Client: The target is a histidine kinase from Bacillaceae, possibly a single domain of it: MKKETTEHAYDLFRYDLGPILQSKLEEFQLFGYDTVSENELWECLTKKKWKRPETKKLFELVNDVYSLSVTDYMSYITIEAYKAPNYFTTEKD

The starting binder is a nanobody, numbered sequentially along its chain: EVQLLESGGGLVQPGGSLRLSCAASGRTSSIYIMAWFRQAPGKERELVSEILPLGITNYADSVKGRFTISRDNSKNTLYLQMNSLKPEDTAVYYCNARARYDLRFYDYWGQGTLVTVSS

Computed backbone of the complex, before any changes:
Amino acid sequence: MKKETTEHAYDLFRYDLGPILQSKLEEFQLFGYDTVSENELWECLTKKKWKRPETKKLFELVNDVYSLSVTDYMSYITIEAYKAPNYFTTEKD
Amino acid sequence: EVQLLESGGGLVQPGGSLRLSCAASGRTSSIYIMAWFRQAPGKERELVSEILPLGITNYADSVKGRFTISRDNSKNTLYLQMNSLKPEDTAVYYCNARARYDLRFYDYWGQGTLVTVSS
């Protein structure tokens, strides 16, 4: 059983990044991807762009969020979907 | 949750055409990938074609040039246009949808529609 813990060095900046994260989600909506949640965007950033976190200042993190394109995100999610070892299904009789 | 319902299967002569449909309902806005699979008698289920995000399509080598996958998001329907059908295409064809929500991937399958290519 795993306890709920902080998983990334930049998690403590997430609140401060709220406005730029929301702006990125709105950008994705313009491309027709309106079901991406902030949690899923954060997962992409922490697993792909910040895989090896360094000492960065807040403005550098803002720039990192700003520069993530819809293509970058969709490539990430497609790769993760192919690599996912566990799919969840709901089956009804 | 997502429900998938295939239709359009049937008996067709070699060289003929069929168009399969898969109507999706439920939490369809969370679907990222849709695909067609098929399973011939005595064989393993195999990928026939898929549509990825941004409209990228892939096809199994055995169907390239003959089959065309398409998706109508306004109707939440996936299509497979099958031309120049061969007896080797005989199989139950399954619609598949892969969704993402709550940081998890979900895999949904239809019941299948039988395609028989025979003289």

Consultant: Every structure and outcome here is a computational prediction, with no experiment to check it.

Client: How does Leu103Ser + Arg104Gly in the binder's CDR3 fare?

Consultant: This mutant is far inferior to the starting design by the score. Leu103 originally rests against the target's Asn39, Glu40 and Glu43, and Arg104 against its Phe88. Afterward, the binder cannot be placed reliably. Shortening both side chains plausibly removes packing and loosens the loop, but their effects can't be separated.

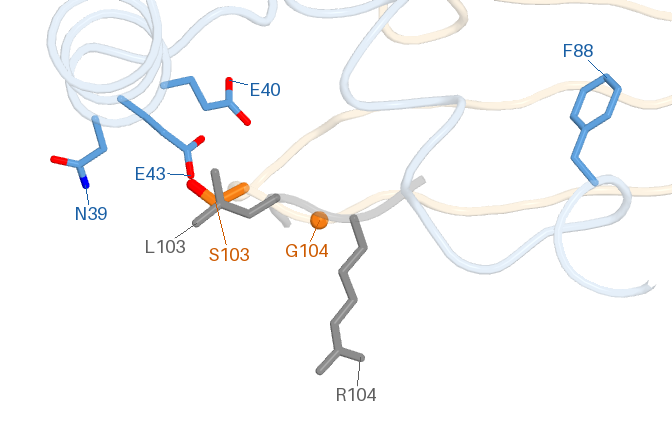
Leu103Ser + Arg104Gly near the target's Asn39, Glu40, Glu43 and Phe88, with old side chains gray, new ones orange and target residues blue. In every panel, a dashed line is a polar contact in that particular model; only those that persist from model to model count as bonds in the text.

Client: What about Asn58Tyr + Leu103Gly?

Consultant: Again far inferior, and the predicted placement is uncertain. Asn58, in CDR2, only grazes the target's Tyr82, whereas Leu103 lies along its Asn39, Glu40 and Glu43. Glycine has no side chain to cover that surface, though the bulky new tyrosine could also contribute.

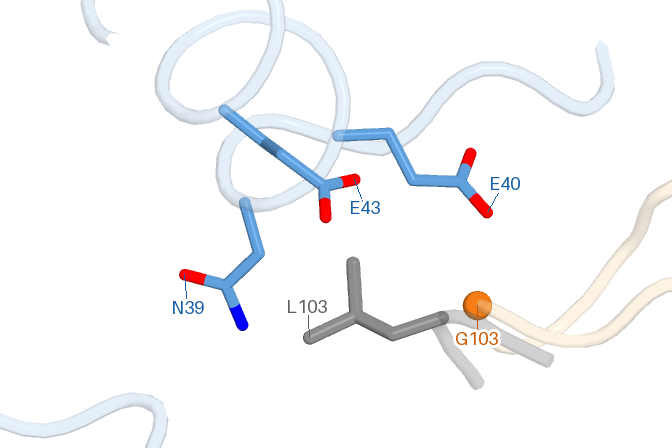
Leu103Gly beside the target's Asn39, Glu40 and Glu43.

Client: And Arg104Lys?

Consultant: By the score it is about level, so the starting design remains the running best. Lysine lacks arginine's steady contact with the target's Phe88 but is still long and positive. Those properties may matter more than that particular contact.

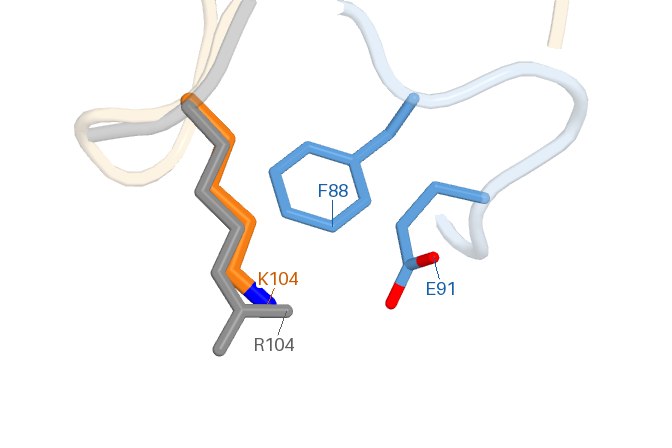
Arg104Lys with the target's Phe88 and Glu91.

Client: What happens with Phe105Met, also in CDR3?

Consultant: The mutant is inferior. Phe105 nestles among the target's Ile77, Glu80, Ala81, Ala84 and Tyr87, and forms a backbone-to-backbone hydrogen bond with its Phe88. With methionine, no dependable arrangement emerges. A flexible chain probably fills this largely hydrophobic site less well than a flat, rigid ring.

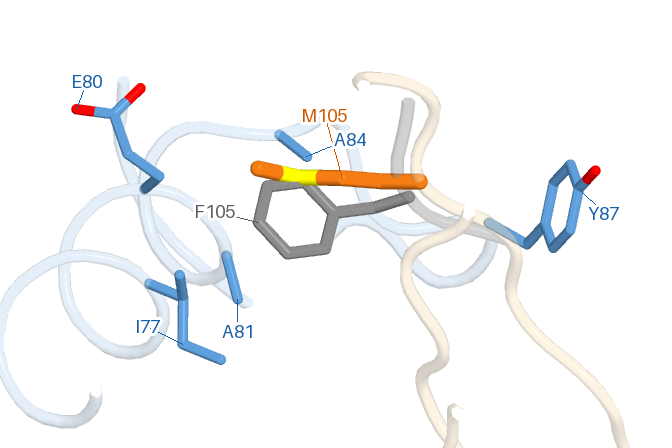
Phe105Met among the target's Ile77, Glu80, Ala81, Ala84 and Tyr87.

Client: How does Ser29Ala + Tyr32Leu in CDR1 compare?

Consultant: It is superior by the score and becomes the running best. Ala29 keeps serine's backbone hydrogen bond to the target's Thr35, which needs no side-chain hydroxyl. Leu32 meets the target's Ile77, as tyrosine does. Leucine may suit that aliphatic neighbor, but the unchanged contacts don't explain the gain, and neither substitution can take sole credit.

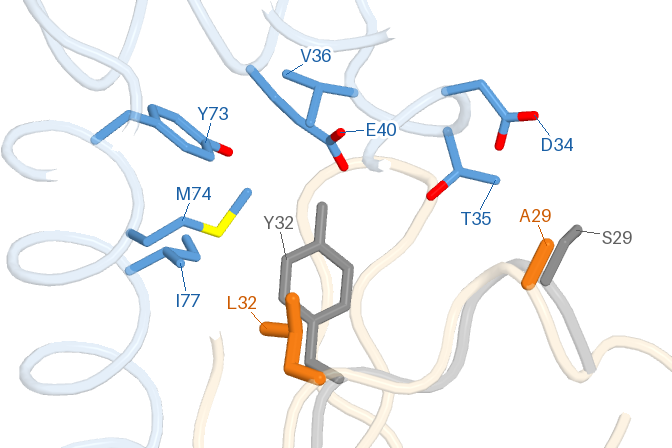
Ser29Ala + Tyr32Leu near target residues including Thr35, Met74 and Ile77.

Client: Building on that, what does Asp102Val + Arg104Ile do?

Consultant: The score rates it inferior to the running best. Asp102's backbone hydrogen bond to the target's Glu40 disappears with valine, and Ile104 only brushes the target's Phe88. Further along CDR3, Phe105 loses its packing on the target's Tyr87, and Asp107 loses backbone bonds to Phe88 and Thr89. Two beta-branched residues may bend the loop away from its partners.

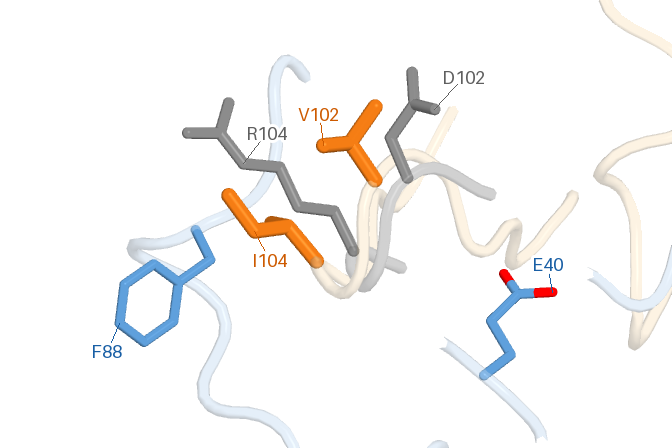
Asp102Val + Arg104Ile with the target's Glu40 and Phe88.

Client: And Tyr101Lys, in the same loop?

Consultant: This one is superior, and joins Ala29 and Leu32 in the running best. Tyrosine only skims the target's Glu40, and lysine skims Glu40 and Glu91. The larger changes lie elsewhere: the binder's Arg27 gains a salt bridge to Glu91 and its Tyr106 settles against Thr90 and Glu91, although Asp107 gives up its backbone bond to Thr89. Lysine may help draw the target's acidic tail toward the binder.

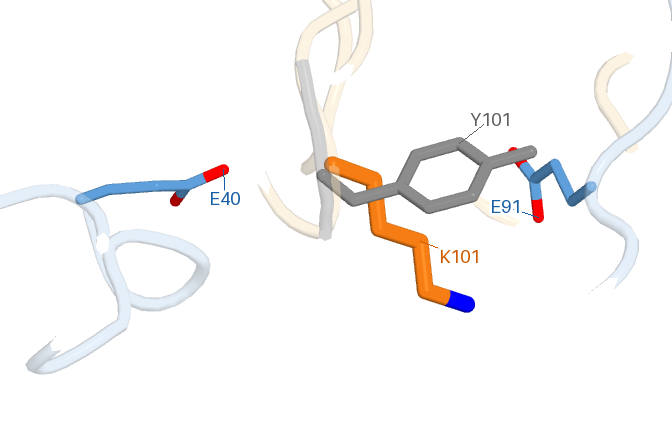
Tyr101Lys with the target's Glu40 and Glu91.

Client: What comes of Tyr106Phe?

Consultant: An inferior mutant, by the score. Tyr106 lies against the target's Phe88, Thr90 and Glu91, while phenylalanine holds no lasting contact. The binder's Arg104 also leaves Phe88, and Phe105 loses its packing on Tyr87 and its backbone bond to Phe88. New contacts from the binder's Arg98 to the target's Ala81 don't compensate. Only a hydroxyl is removed, so it presumably helps seat the ring beside this partly polar tail.

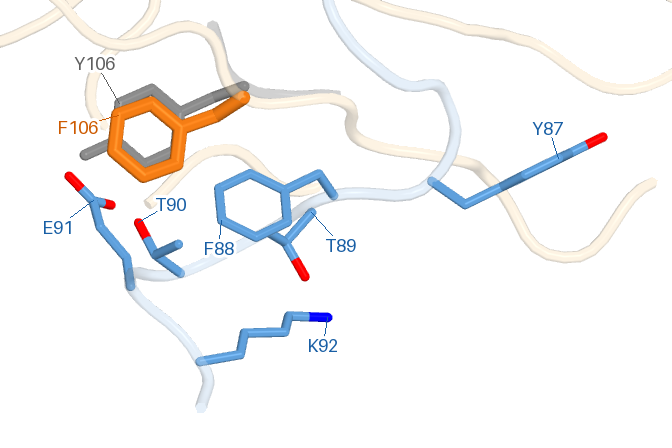
Tyr106Phe along the target's tail from Tyr87 to Lys92.

Client: How about Arg27Ser + Arg104Phe?

Consultant: That pair is far inferior to the running best. Ser27, in CDR1, cannot form arginine's salt bridge with the target's Glu91. Phe104 still meets the target's Phe88, but the binder's Tyr106 comes off Thr90 and Glu91, and its Tyr108 loses a hydrogen bond to Glu91. Removing two positive charges likely weakens the predicted hold on the tail, with each one's share unknown.

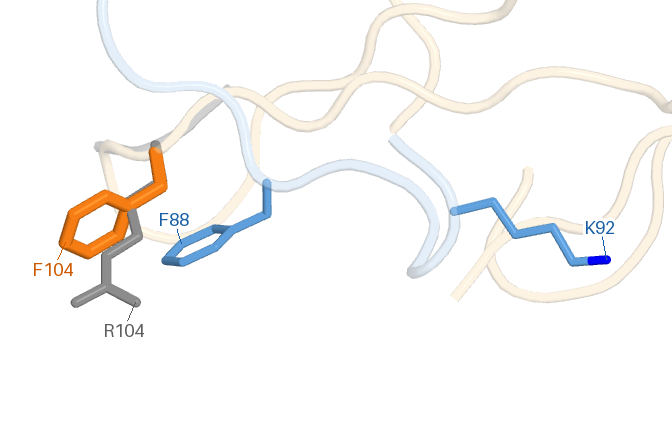
Arg104Phe with the target's Phe88 and Lys92.

Client: What does Lys101Arg + Asp102His give?

Consultant: By the score, it is inferior. His102 keeps the backbone bond to the target's Glu40 and removes a negative charge near its Asp93, which looks helpful. Yet Arg101 grazes only Glu40, no longer Glu91, and the binder loses both Arg27's salt bridge and Tyr106's packing on Thr90 and Glu91. Either substitution could be responsible, so a more positive loop is no guarantee.

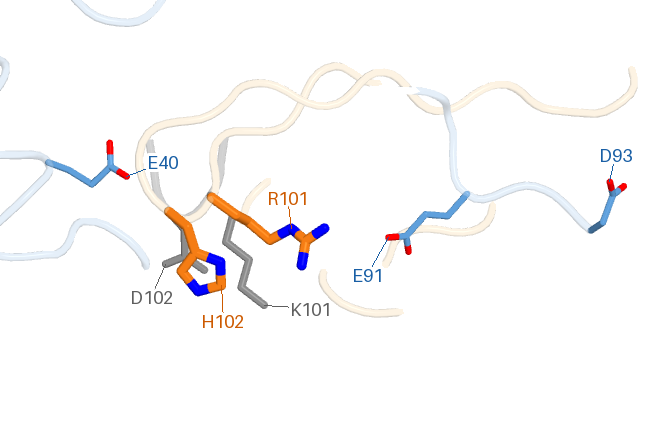
Lys101Arg + Asp102His near the target's Glu40, Glu91 and Asp93.

Client: And Phe105Tyr?

Consultant: It comes out far inferior. Phenylalanine sits among the target's Ile77, Ala81, Ala84 and Tyr87, but with tyrosine the prediction finds no trustworthy docking. The site may have neither room nor a hydrogen-bonding partner for the added hydroxyl.

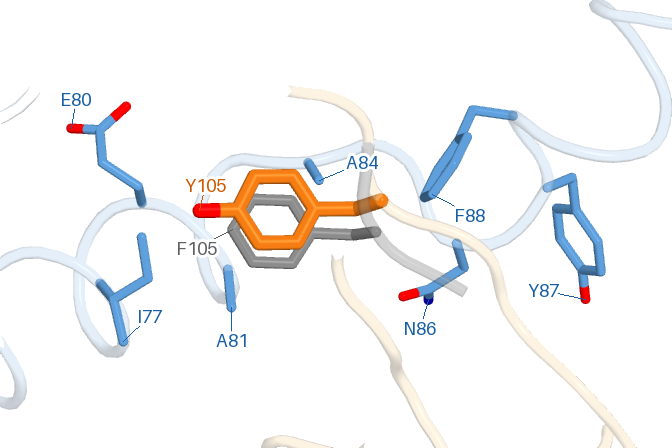
Phe105Tyr amid target residues including Ile77, Ala81, Ala84 and Tyr87.

Client: Where does Leu103Tyr land?

Consultant: It is inferior to the running best. Tyrosine preserves the packing on the target's Asn39, Glu40 and Glu43 and adds a hydrogen bond to Asn39's backbone. However, the binder's backbone bonds to Glu40 from positions 102 and 103 both vanish. The larger ring may push the loop out of position, costing more than the new bond returns.

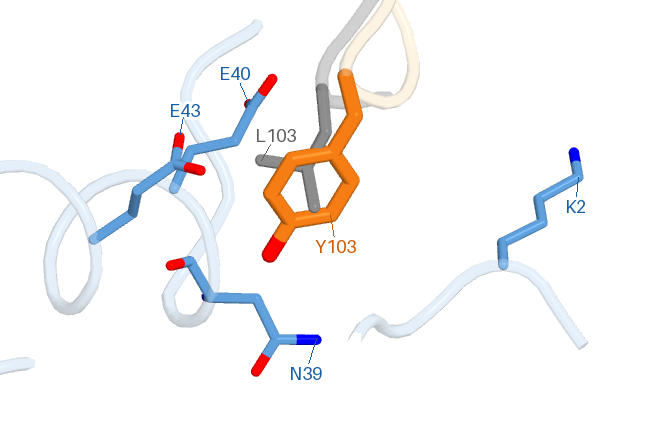
Leu103Tyr beside the target's Asn39, Glu40 and Glu43.

Client: What about Tyr106Arg + Asp107Leu?

Consultant: The score marks this mutant as far inferior. Arg106 keeps none of tyrosine's steady contacts with the target's tail. Leu107 still leans on the target's Tyr87 but loses the backbone bond to Phe88, as does Phe105. The binder shifts, with Arg98 gaining contacts to the target's Ala81 while Arg27 leaves Glu91 and Arg104 leaves Phe88. Together, the substitutions seem to undo the backbone pairing between CDR3 and the tail.

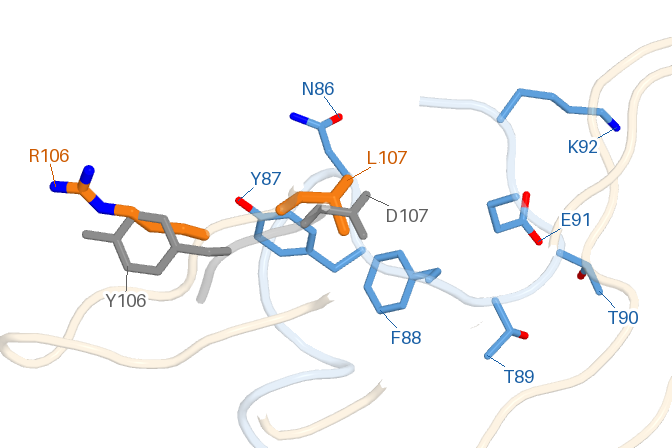
Tyr106Arg + Asp107Leu along the target's tail from Asn86 to Lys92.

Client: How does Arg27His + Leu103Asn turn out?

Consultant: Far inferior as well. Histidine, shorter and mostly neutral, loses the salt bridge to the target's Glu91, and the binder's Tyr106 and Tyr108 lose contacts with Thr90 and Glu91 respectively. Asn103 retains the backbone bond to the target's Glu40, but not leucine's packing on Asn39, Glu40 and Glu43. Two separate patches suffer, so I can't assign the drop to one.

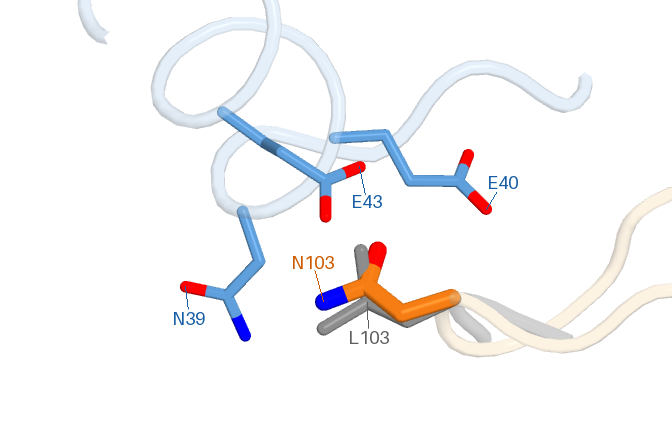
Leu103Asn beside the target's Asn39, Glu40 and Glu43.

Client: And Arg104Ser?

Consultant: This single substitution is far inferior by the score. Serine makes no steady contact in place of arginine's with the target's Phe88, and the binder moves. Its Arg27 parts from Glu91, Ala29 from Thr35, and Arg98 from Tyr87. Since lysine is tolerated in the starting design without that Phe88 contact, I infer that length, positive charge or both matter here.

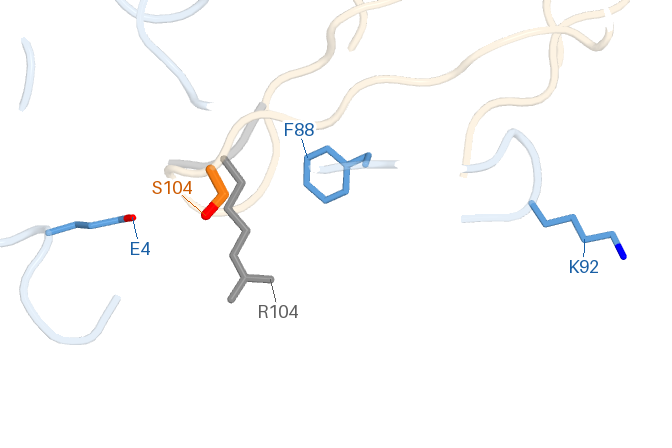
Arg104Ser with the target's Glu4, Phe88 and Lys92.

Client: What does Phe105Leu do?

Consultant: It is far inferior to the running best. Phenylalanine's fit among the target's Ile77, Glu80, Ala81, Ala84 and Tyr87 gives way to an unresolved placement. Taken with methionine and tyrosine, this suggests that the site needs phenylalanine's particular shape, and that being hydrophobic or aromatic is not enough.

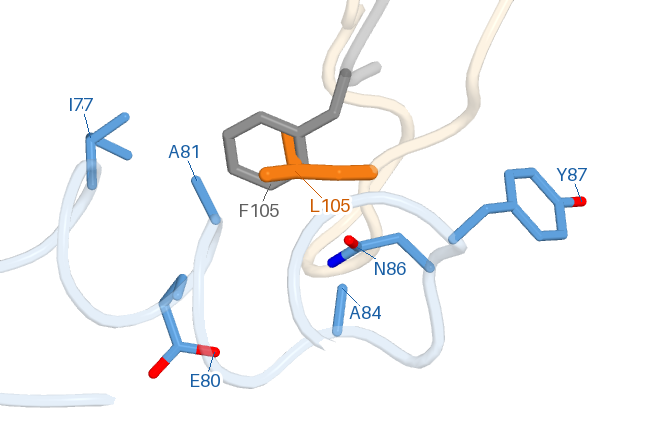
Phe105Leu amid target residues including Ile77, Ala81, Ala84 and Tyr87.

Client: Which design is best overall?

Consultant: The one carrying Ser29Ala + Tyr32Leu + Tyr101Lys. It is far superior to the start by the score, though its predicted interface is only moderately confident.

Its sequence is: EVQLLESGGGLVQPGGSLRLSCAASGRTASILIMAWFRQAPGKERELVSEILPLGITNYADSVKGRFTISRDNSKNTLYLQMNSLKPEDTAVYYCNARARKDLRFYDYWGQGTLVTVSS

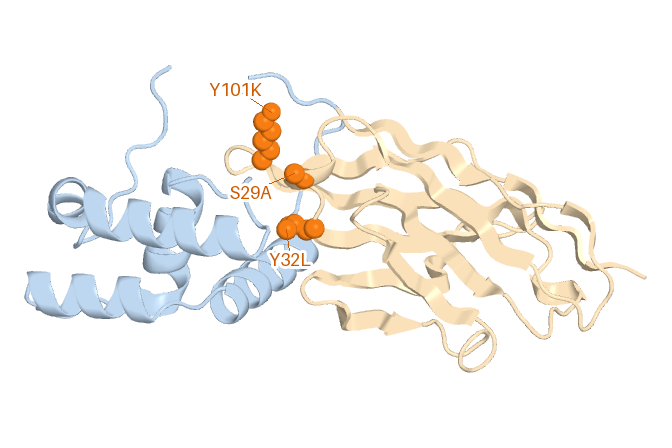
The final complex, with the target pale blue, the binder pale orange and the side chains that differ from the start as orange spheres.

Client: So what does this target want from a binder?

Consultant: The predictions favor an interface centered on CDR3. They call for phenylalanine at binder position 105, in the site around the target's Ile77, Ala81 and Tyr87, with backbone bonds from 105 and 107 to its Phe88. They prefer a medium-sized hydrophobic side chain, leucine, at 103, a long positive one at 104, and tyrosine with its hydroxyl at 106.

The target's acidic patches appear to suit positive partners: Arg100 pairs with Glu40 and Glu43, Arg27 pairs with Glu91, and Lys101 sits near Glu40 and Glu91. Ala29 and Leu32 are favored as a pair. In CDR2, Leu52, Pro53 and Leu54 cover the target's Thr71, Met74 and Thr78, and Glu50 hydrogen-bonds to its Tyr82, though no mutant tests these.

The predictions argue against replacing Phe105 even with close relatives, enlarging 103, or shrinking and neutralizing 104. Shrinking 103 and removing Arg27 also look risky, though both appear only alongside other substitutions. Be wary, too, of any new contact that costs the backbone bonds to the target's Glu40 or Phe88.